# Tuning an antibody Fv against a bacterial response regulator

The starting design is an antibody Fv that sits across a mostly hydrophobic face of a Caulobacteraceae response regulator, or possibly one domain of it. Its heavy chain (HC) covers a helix and a nearby strand, while its light chain (LC) rests on a loop. All structures and binding outcomes here are computed, not measured.

Target: MRIPSILVIEDEALVALDLEFTLEEMGWSVAGSLGGVGQALAWLDREPCPDAALLDVNLGGETVFPVAKALAARRIPFAFATGYADMVARSDFSAAPTLIKPVDRDLLKQVLDGLLGKPAGAA

Starting Fv: VH: QVQLQQSGAELVKPGASVKLSCTPSGFTILFHDMQWVKQRPEQGLEWIGRILPLTGNTKYDPKFQGKATITADTSSNTAYLQLSSLTSEDTAVYYCASYSIFNFFGPAMDYWGQGTTVTVSS VL: DIEMTQSPSSLGVSVGEKVTMSCKSSQNLYNPALEQNALAWYQQKPGQSPKLLIYWASNRFSGVPDRFTGTGSGTDFTLTISSVKAEDLAVYYCQQYKSSPHTFGAGTKLELK

This is the structural model for those sequences.
């Protein structure tokens, strides 16, 4: 069984490290952990597609939405994990899964399973 | 097959309130946008509103503000529609419908309940 | 609110005919981030719940026969049935999901001549 890979977009270093540790405990491989929009877009152009992505909305004064668009174009499932849920609700990505920080571990696991297509639709 | 199971028909008097329920089999409502739709024969389908239990966020059509209250209880895996101050205009079939927030379909509703008939009569 | 206008309100057809029905929105339904138009088509047969036919204006839902085609963009959308079967006799609704409230059109009833 292949280990699922995930791209993490988070500009706060300590938050990113905690998230990487949590994801690895849950059996994910962190394919990349990036803090900026330009870095993420370049990464997506040169690296194999991850199985999913987890995005914080605010990346040091810019928003992650260009990365979300690039992920959608590549059909890579993603969720937001953010303190800025209102920004997602007003965006073109309002239907995307959104977790409000601080993220509950059991809820994160369920969202990650959903991104891999494990909800009732798979049955 | 996976369906949204709705509560039974209601015969109620004007001015009363009624609370309709919608319980899926085979999935949790937590990750479904749970929606309610009214249908009178001559008016077709009317979107009432929605709740996403994951966030608790609700939205309503302004026509149903004050008339409809949508809630969800994740422990019983059930969404609810409460209709207050009933009049003859509220006589209709009420559908629950949903989509998974993980579906590529976007907000298009691929799950529908069987409908609940509410009849308001004196 | 985005108003959805369907025409005609009813349409009489013979089995085997090509059928076209219209759905127009008062506002542009294009989502530039997803590069999709936020419009769905539903089929409702007498005594049944609606069933999803088309999502994002042109994508057939699983199990929907290929005689059903959704086209259009922006504010003008069309559902076409290339060769009507008796089982297609229903009311067809469009719905926009660009912005809340997610409004339906009034429906087009397809019935036999």
């Amino acid at each position: 069984m292949r280990i699922p890979s995930i791209l993490v977009i988070e500009d706060e270093a300590l938050v990113a490290l905690d998230l990487e540790f949590t994801l690895e405990e849950m059996g994910w491989s962190v394919a990349g952990s990036l803090g900026g929009v330009g870095q993420a877009l370049a990464w997506l152009d040169r690296e194999p597609c991850p199985d999913a992505a987890l995005l914080d909305v605010n990346l040091g004064g810019e928003t992650v939405f260009p990365v979300a668009k690039a992920l959608a174009a590549r059909r890579i499932p993603f969720a937001f994990a953010t303190g800025y849920a209102d920004m997602v609700a007003r965006s073109d990505f309002s239907a995307a899964p959104t977790l409000i920080k601080p993220v509950d571990r059991d809820l994160l696991k369920q969202v990650l399973d959903g991104l891999l297509g494990k909800p009732a639709g798979a049955a | 097959q996976v369906q949204l199971q709705q509560s039974g028909a209601e015969l109620v008097k004007p001015g009363a309130s009624v609370k309709l329920s919608c319980t899926p089999s085979g999935f949790t409502i937590l990750f479904h946008d749970m929606q309610w739709v009214k249908q009178r024969p001559e008016q077709g389908l009317e979107w009432i509103g929605r709740i996403l239990p994951l966030t608790g966020n609700t939205k309503y059509d302004p026509k149903f503000q004050g008339k409809a209250t949508i809630t969800a209880d994740t422990s019983s895996n059930t969404a609810y529609l409460q209709l207050s101050s009933l009049t003859s205009e509220d006589t209709a079939v009420y559908y629950c419908a949903s989509y998974s927030i993980f579906n590529f379909f976007g907000p298009a509703m691929d799950y529908w309940g069987q409908g609940t008939t509410v009849t308001v009569s004196s | 609110d985005i108003e959805m206008t369907q025409s005609p309100s009813s349409l009489g057809v013979s089995v085997g005919e090509k059928v076209t029905m219209s759905c127009k929105s008062s506002q542009n339904l294009y989502n530039p981030a997803l590069e999709q138009n936020a419009l769905a088509w539903y089929q409702q047969k007498p005594g049944q719940s609606p069933k999803l036919l088309i999502y994002w204006a042109s994508n057939r839902f699983s199990g929907v026969p290929d005689r059903f085609t959704g086209t259009g963009s922006g504010t003008d959308f069309t559902l076409t049935i290339s060769s009507v079967k008796a089982e297609d006799l229903a009311v067809y609704y469009c719905q926009q999901y660009k912005s809340s409230p997610h409004t339906f059109g009034a429906g087009t009833k397809l019935e036999l001549k």

Numbering is sequential along each chain. Antibody residues carry HC or LC, and unlabelled residues belong to the target. Each design is compared with its parent, the best one so far.

## 1. HC F102Y

HC F102, in CDR-H3, packs against P97 and the helix residues V111, G114 and L115. Tyrosine here is predicted to diminish binding sharply, and no reliable pose emerges. The patch is nonpolar, so the added hydroxyl probably lacks either room or a hydrogen-bond partner.

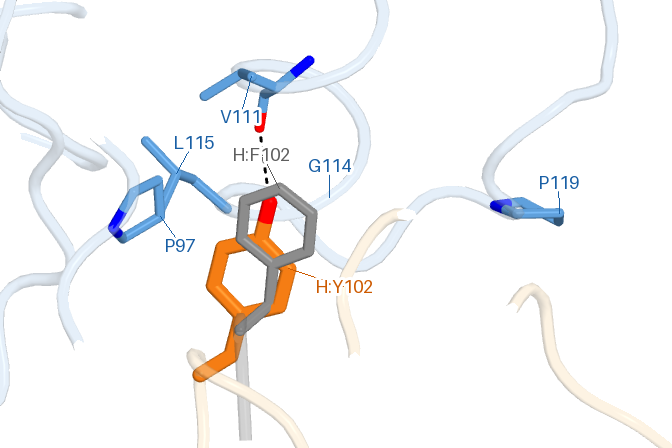
HC F102Y near P97, V111, G114 and L115, with the old side chain gray, the new one orange and target residues blue. Throughout, dashed lines are the polar contacts of just the one model drawn; some don't hold up in repeat predictions, and the text doesn't count them.

## 2. HC F102Y/P107Y and LC A33E

The same tyrosine comes with mutations at HC P107, which rests on A95, and LC A33, which lies against D92 and F93. Predicted binding is far weaker, again without a dependable pose. HC F102Y could account for that alone, though a glutamate beside D92 may add charge repulsion.

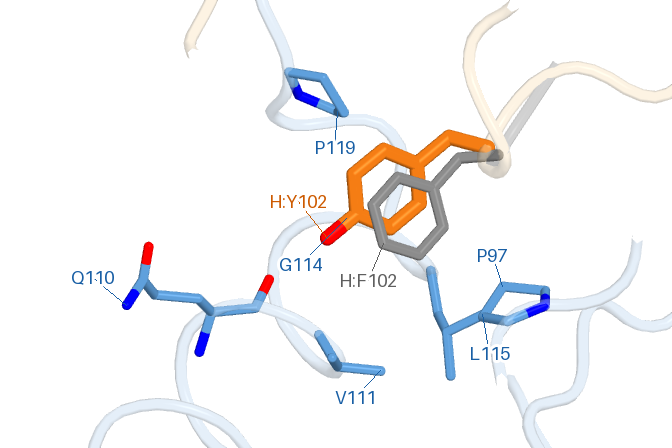
HC F102Y, laid onto the parent's pose, near P97, V111, G114 and L115.

## 3. HC F31Y/L54I and LC A33V

HC F31, in CDR-H1, covers L107, Q110 and V111. HC L54 also touches L107, and LC A33 meets D92 and F93. This design is expected to be a much weaker binder and cannot be placed with confidence. An extra hydroxyl or either beta-branched side chain might disturb the fit, but their effects cannot be separated.

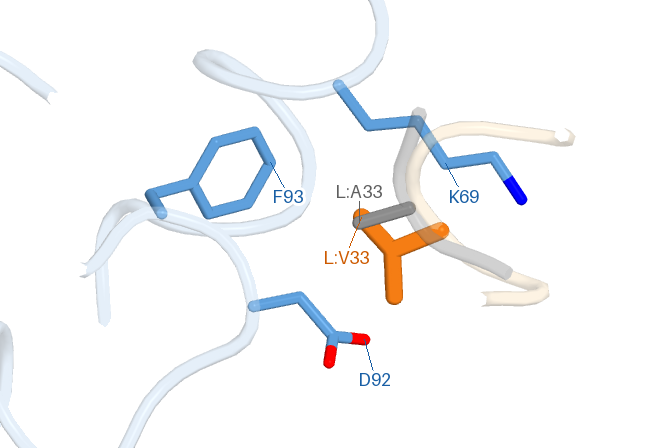
LC A33V, laid onto the parent's pose, near K69, D92 and F93.

## 4. HC F31M/I101F and LC L34F

In the parent, HC F31 lies on the helix, HC I101 on P97 and LC L34 on F93. The combination is far inferior by the score.

The pose shifts, bringing HC M31 onto the patch that HC F102 occupied. HC F101 spreads over F78 and A95 through P97, and LC F34 adds A72. Meanwhile HC F102 loses V111, and LC N31 loses its hydrogen bond to the D92 backbone. The new packing apparently fails to repay the disruption.

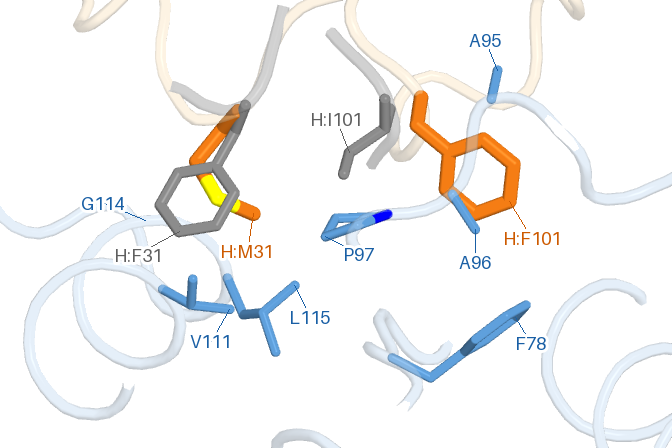
HC F31M/I101F near F78, P97, V111 and L115, with the old binder laid onto the new pose.

## 5. HC F27T/F31Y/F102Y

HC F27 has no steady target contact, while HC F31 and HC F102 both pack on the helix. These mutations are predicted to be very harmful, leaving the pose uncertain. Since HC F102Y is costly by itself, we learn little about the other two.

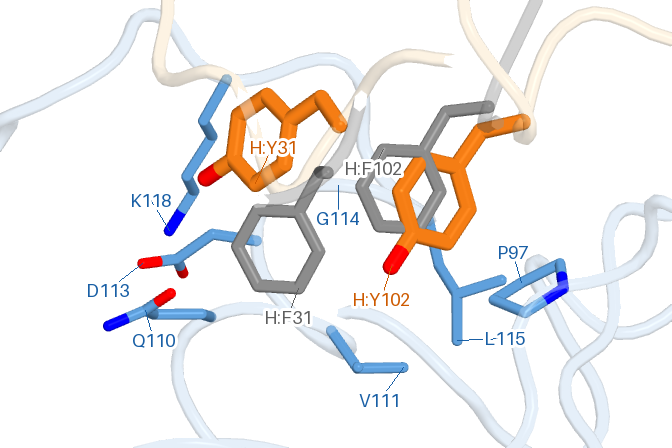
HC F31Y/F102Y near P97, Q110, V111, G114 and L115.

## 6. HC F27V

Here only HC F27 changes, a CDR-H1 residue with no lasting hold on the target. Predicted binding stays about the same, and the parent is kept. Valine makes no steady contact either, which likely explains the tolerance.

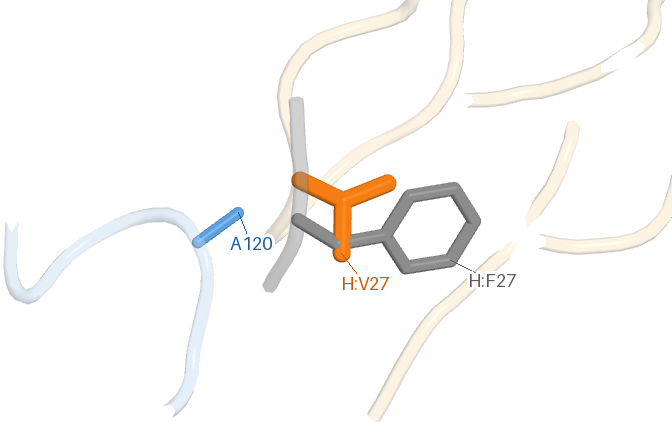
HC F27V with the target's A120.

## 7. HC T55P/I101L/F102L

HC T55 grazes T98, HC I101 sits on P97, and HC F102 bridges P97 and the helix. The result is expected to be a far weaker binder, with no trustworthy pose. Leucine may cover the patch less well than a flat ring, or proline may distort CDR-H2, but neither is tested alone.

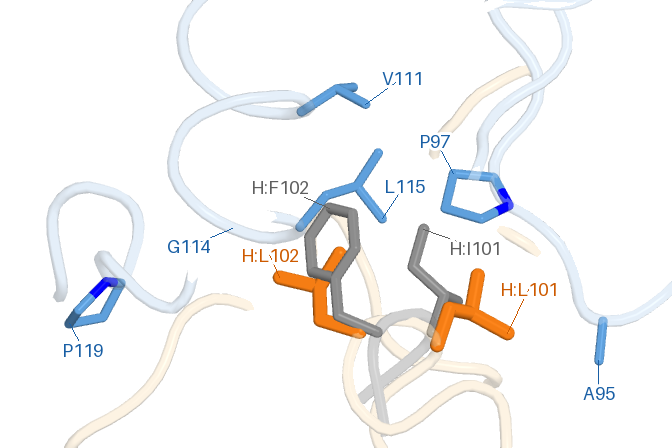
HC I101L/F102L near A95, P97, V111 and L115.

## 8. HC L52I

HC L52, in CDR-H2, makes no consistent contact with the target. Isoleucine is predicted to boost binding, and this design becomes the parent.

HC I52 only brushes S94, but the pose shifts so that HC T55 packs on T98 and HC F104 on F78. The benefit is probably indirect, with the branched side chain changing how the loops settle against the strands.

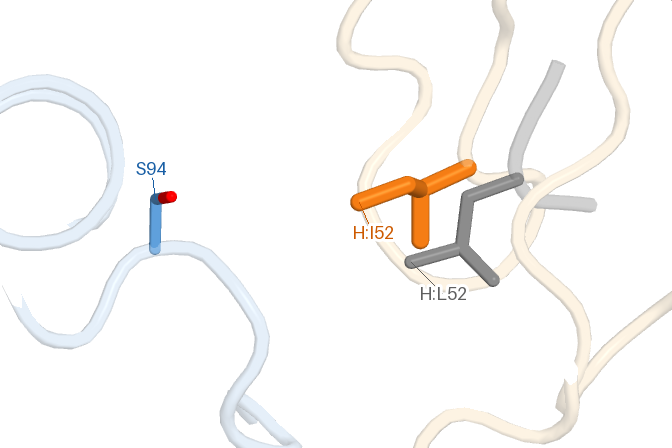
HC L52I beside S94.

## 9. HC N57D and LC P32D/L34F

HC N57 skims A89. In CDR-L1, LC P32 just reaches K69 and D92, and LC L34 packs on F93. Predicted binding is stronger, so all three mutations carry forward.

LC D32 forms a salt bridge with K69, and LC F34 spans A72 and F93, while HC D57 still only skims A89. Elsewhere, HC F104 gains P97 and HC F105 gains I76 and P77. Charge pairing and broader packing are plausible causes, though no single mutation can be credited. LC L34F also appears in design 4, so it evidently does not rule out a good fit by itself.

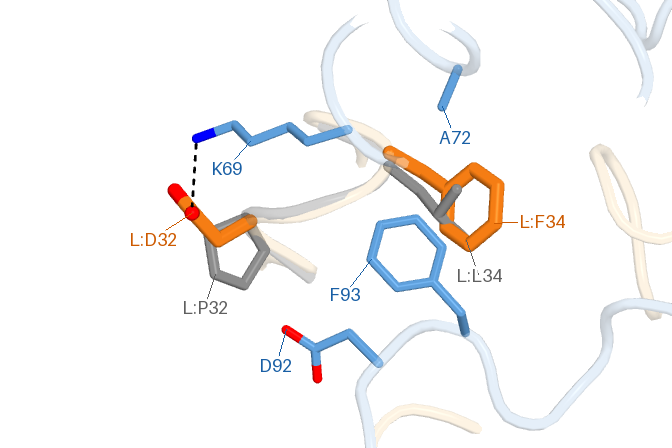
LC P32D/L34F near K69, A72, D92 and F93.

## 10. HC F105L and LC D32S/N59H

HC F105 lies across A72, R75, I76 and P77, LC D32 pairs with K69, and LC N59 has no steady contact. This set is predicted to diminish binding.

HC L105 keeps only R75, LC S32 cannot form the salt bridge, and LC H59 stays off the target. HC F104 also moves from A95 through P97 toward A72. Losing the charge pair and that strand packing may both matter.

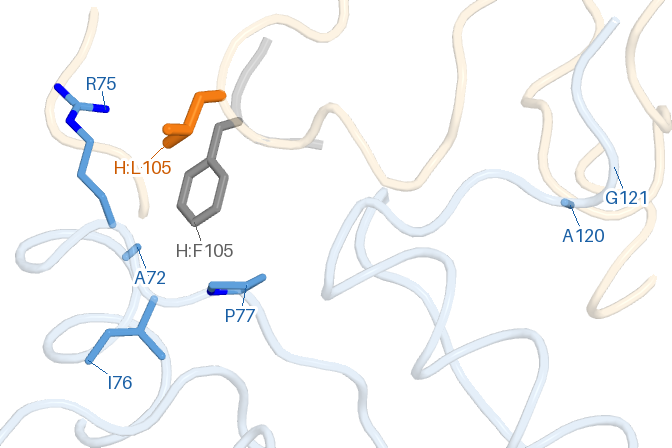
HC F105L near A72, R75, I76 and P77.

## 11. HC G56R/F105M and LC K98R

HC F105 again starts on A72 and R75 through P77, while neither HC G56 nor LC K98 holds a steady contact. The design is superior by the score and becomes the parent.

LC R98, in CDR-L3, forms a salt bridge with D92. HC R56 makes no stable contact, HC M105 keeps only A72, and a few contacts elsewhere lapse, including HC P107 on A95. The new charge pair is a reasonable but unisolated explanation. Broad packing at HC 105 seems dispensable, so its loss may not be the main cost in design 10.

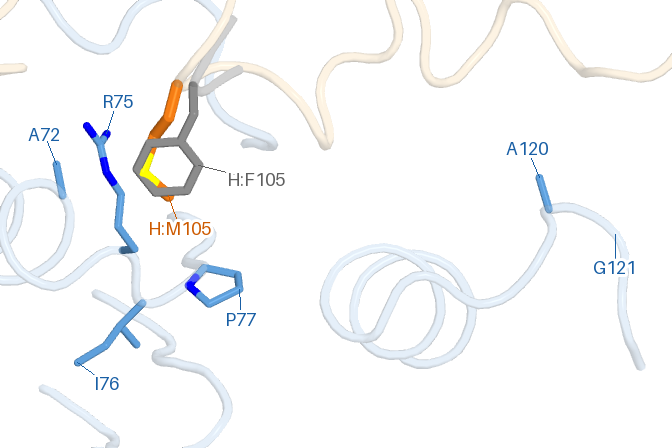
HC F105M near A72, R75, I76 and P77.

## 12. HC T28P/T55N/P107Y

HC T28 lightly touches A120, HC T55 packs on T98, and HC P107 now has no steady partner. Together, these mutations are predicted to be harmful.

HC N55 hydrogen-bonds to the T98 backbone, HC Y107 bonds to S94 and the A95 backbone, and HC P28 still grazes A120. However, HC K59 loses its bond to the A89 backbone and HC F104 leaves A95 and A96. As in design 10, displacing HC F104 may be part of the cost.

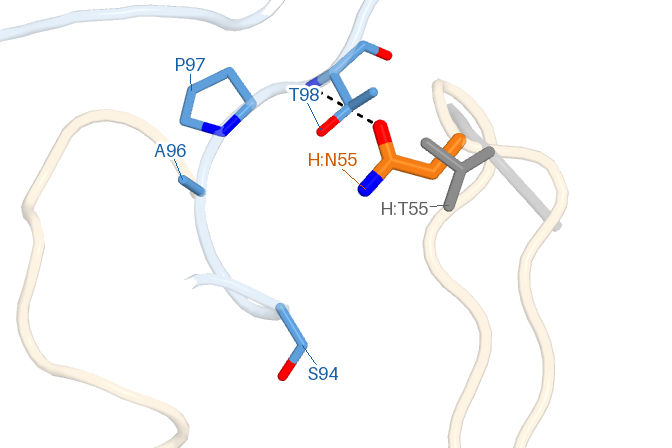
HC T55N near S94, A96, P97 and T98.

## 13. HC T55N

This time HC T55, which rests on T98, is mutated alone. Asparagine is predicted to be harmless but no real gain, so the parent stays.

It keeps the T98 packing and hydrogen-bonds to the backbone of S94, A96 and T98. Those bonds may merely replace bonds to water. The drop in design 12 therefore likely involves HC T28P, HC P107Y or the combination.

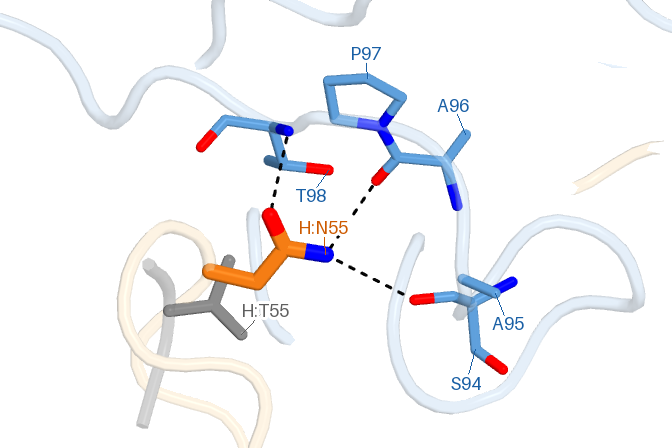
HC T55N beside the stretch from S94 to T98.

## 14. LC A33W

LC A33 sits against D92 and F93. With tryptophan, predicted binding is much weaker.

The ring keeps both contacts, adds F65 and K69, and hydrogen-bonds to D92, so the contacts do not explain the loss. One guess is that its bulk crowds the neighboring salt bridges.

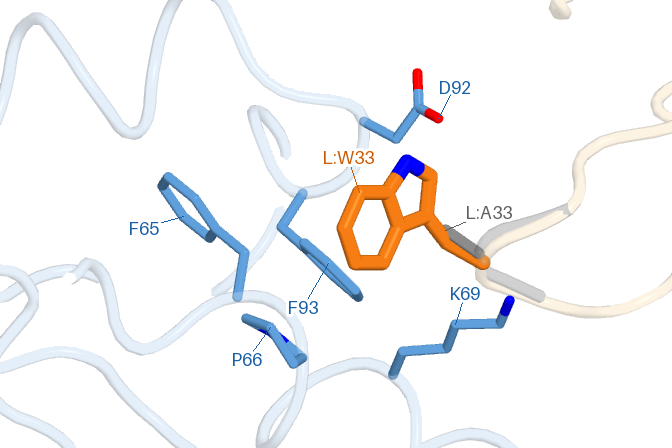
LC A33W near F65, K69, D92 and F93.

## The final design and what the target favors

Design 11 is the best overall, carrying HC L52I/G56R/N57D/F105M and LC P32D/L34F/K98R. It has a confidently modelled interface and is expected to be a much stronger binder than the start.

Final Fv: VH: QVQLQQSGAELVKPGASVKLSCTPSGFTILFHDMQWVKQRPEQGLEWIGRIIPLTRDTKYDPKFQGKATITADTSSNTAYLQLSSLTSEDTAVYYCASYSIFNFMGPAMDYWGQGTTVTVSS VL: DIEMTQSPSSLGVSVGEKVTMSCKSSQNLYNDAFEQNALAWYQQKPGQSPKLLIYWASNRFSGVPDRFTGTGSGTDFTLTISSVKAEDLAVYYCQQYRSSPHTFGAGTKLELK

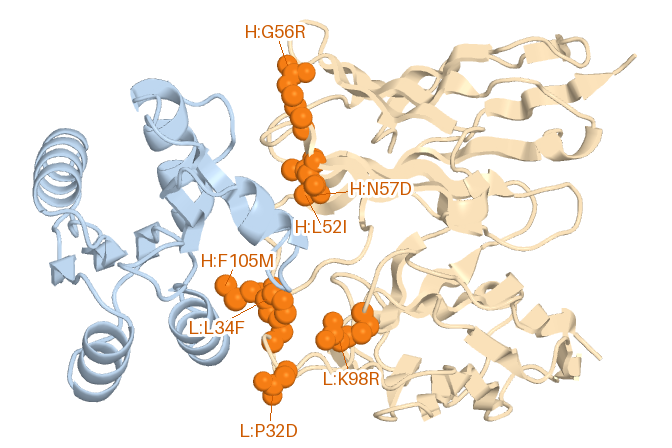
The final complex, with the target pale blue, the Fv pale orange and side chains that differ from the start as orange spheres.

The predictions favor a hydrophobic center. Keep phenylalanine at HC 102 against P97, V111, G114 and L115, at HC 31 on the helix, and at HC 104 over F78 and A95 through P97. HC L54 and HC I101 add packing around P97, and isoleucine at HC 52 appears to help seat the loops.

At the edge, the favored arrangement pairs an acid at LC 32 with K69 and arginine at LC 98 with D92, with phenylalanine at LC 34 over A72 and F93. These come from grouped mutations, so their individual worth is less certain. LC 33 is best left as alanine, since every larger residue tried there belongs to a far weaker predicted binder, although only tryptophan is tested alone.

Avoid tyrosine at HC 102, bulk at LC 33, and new contacts that come at the expense of the central packing.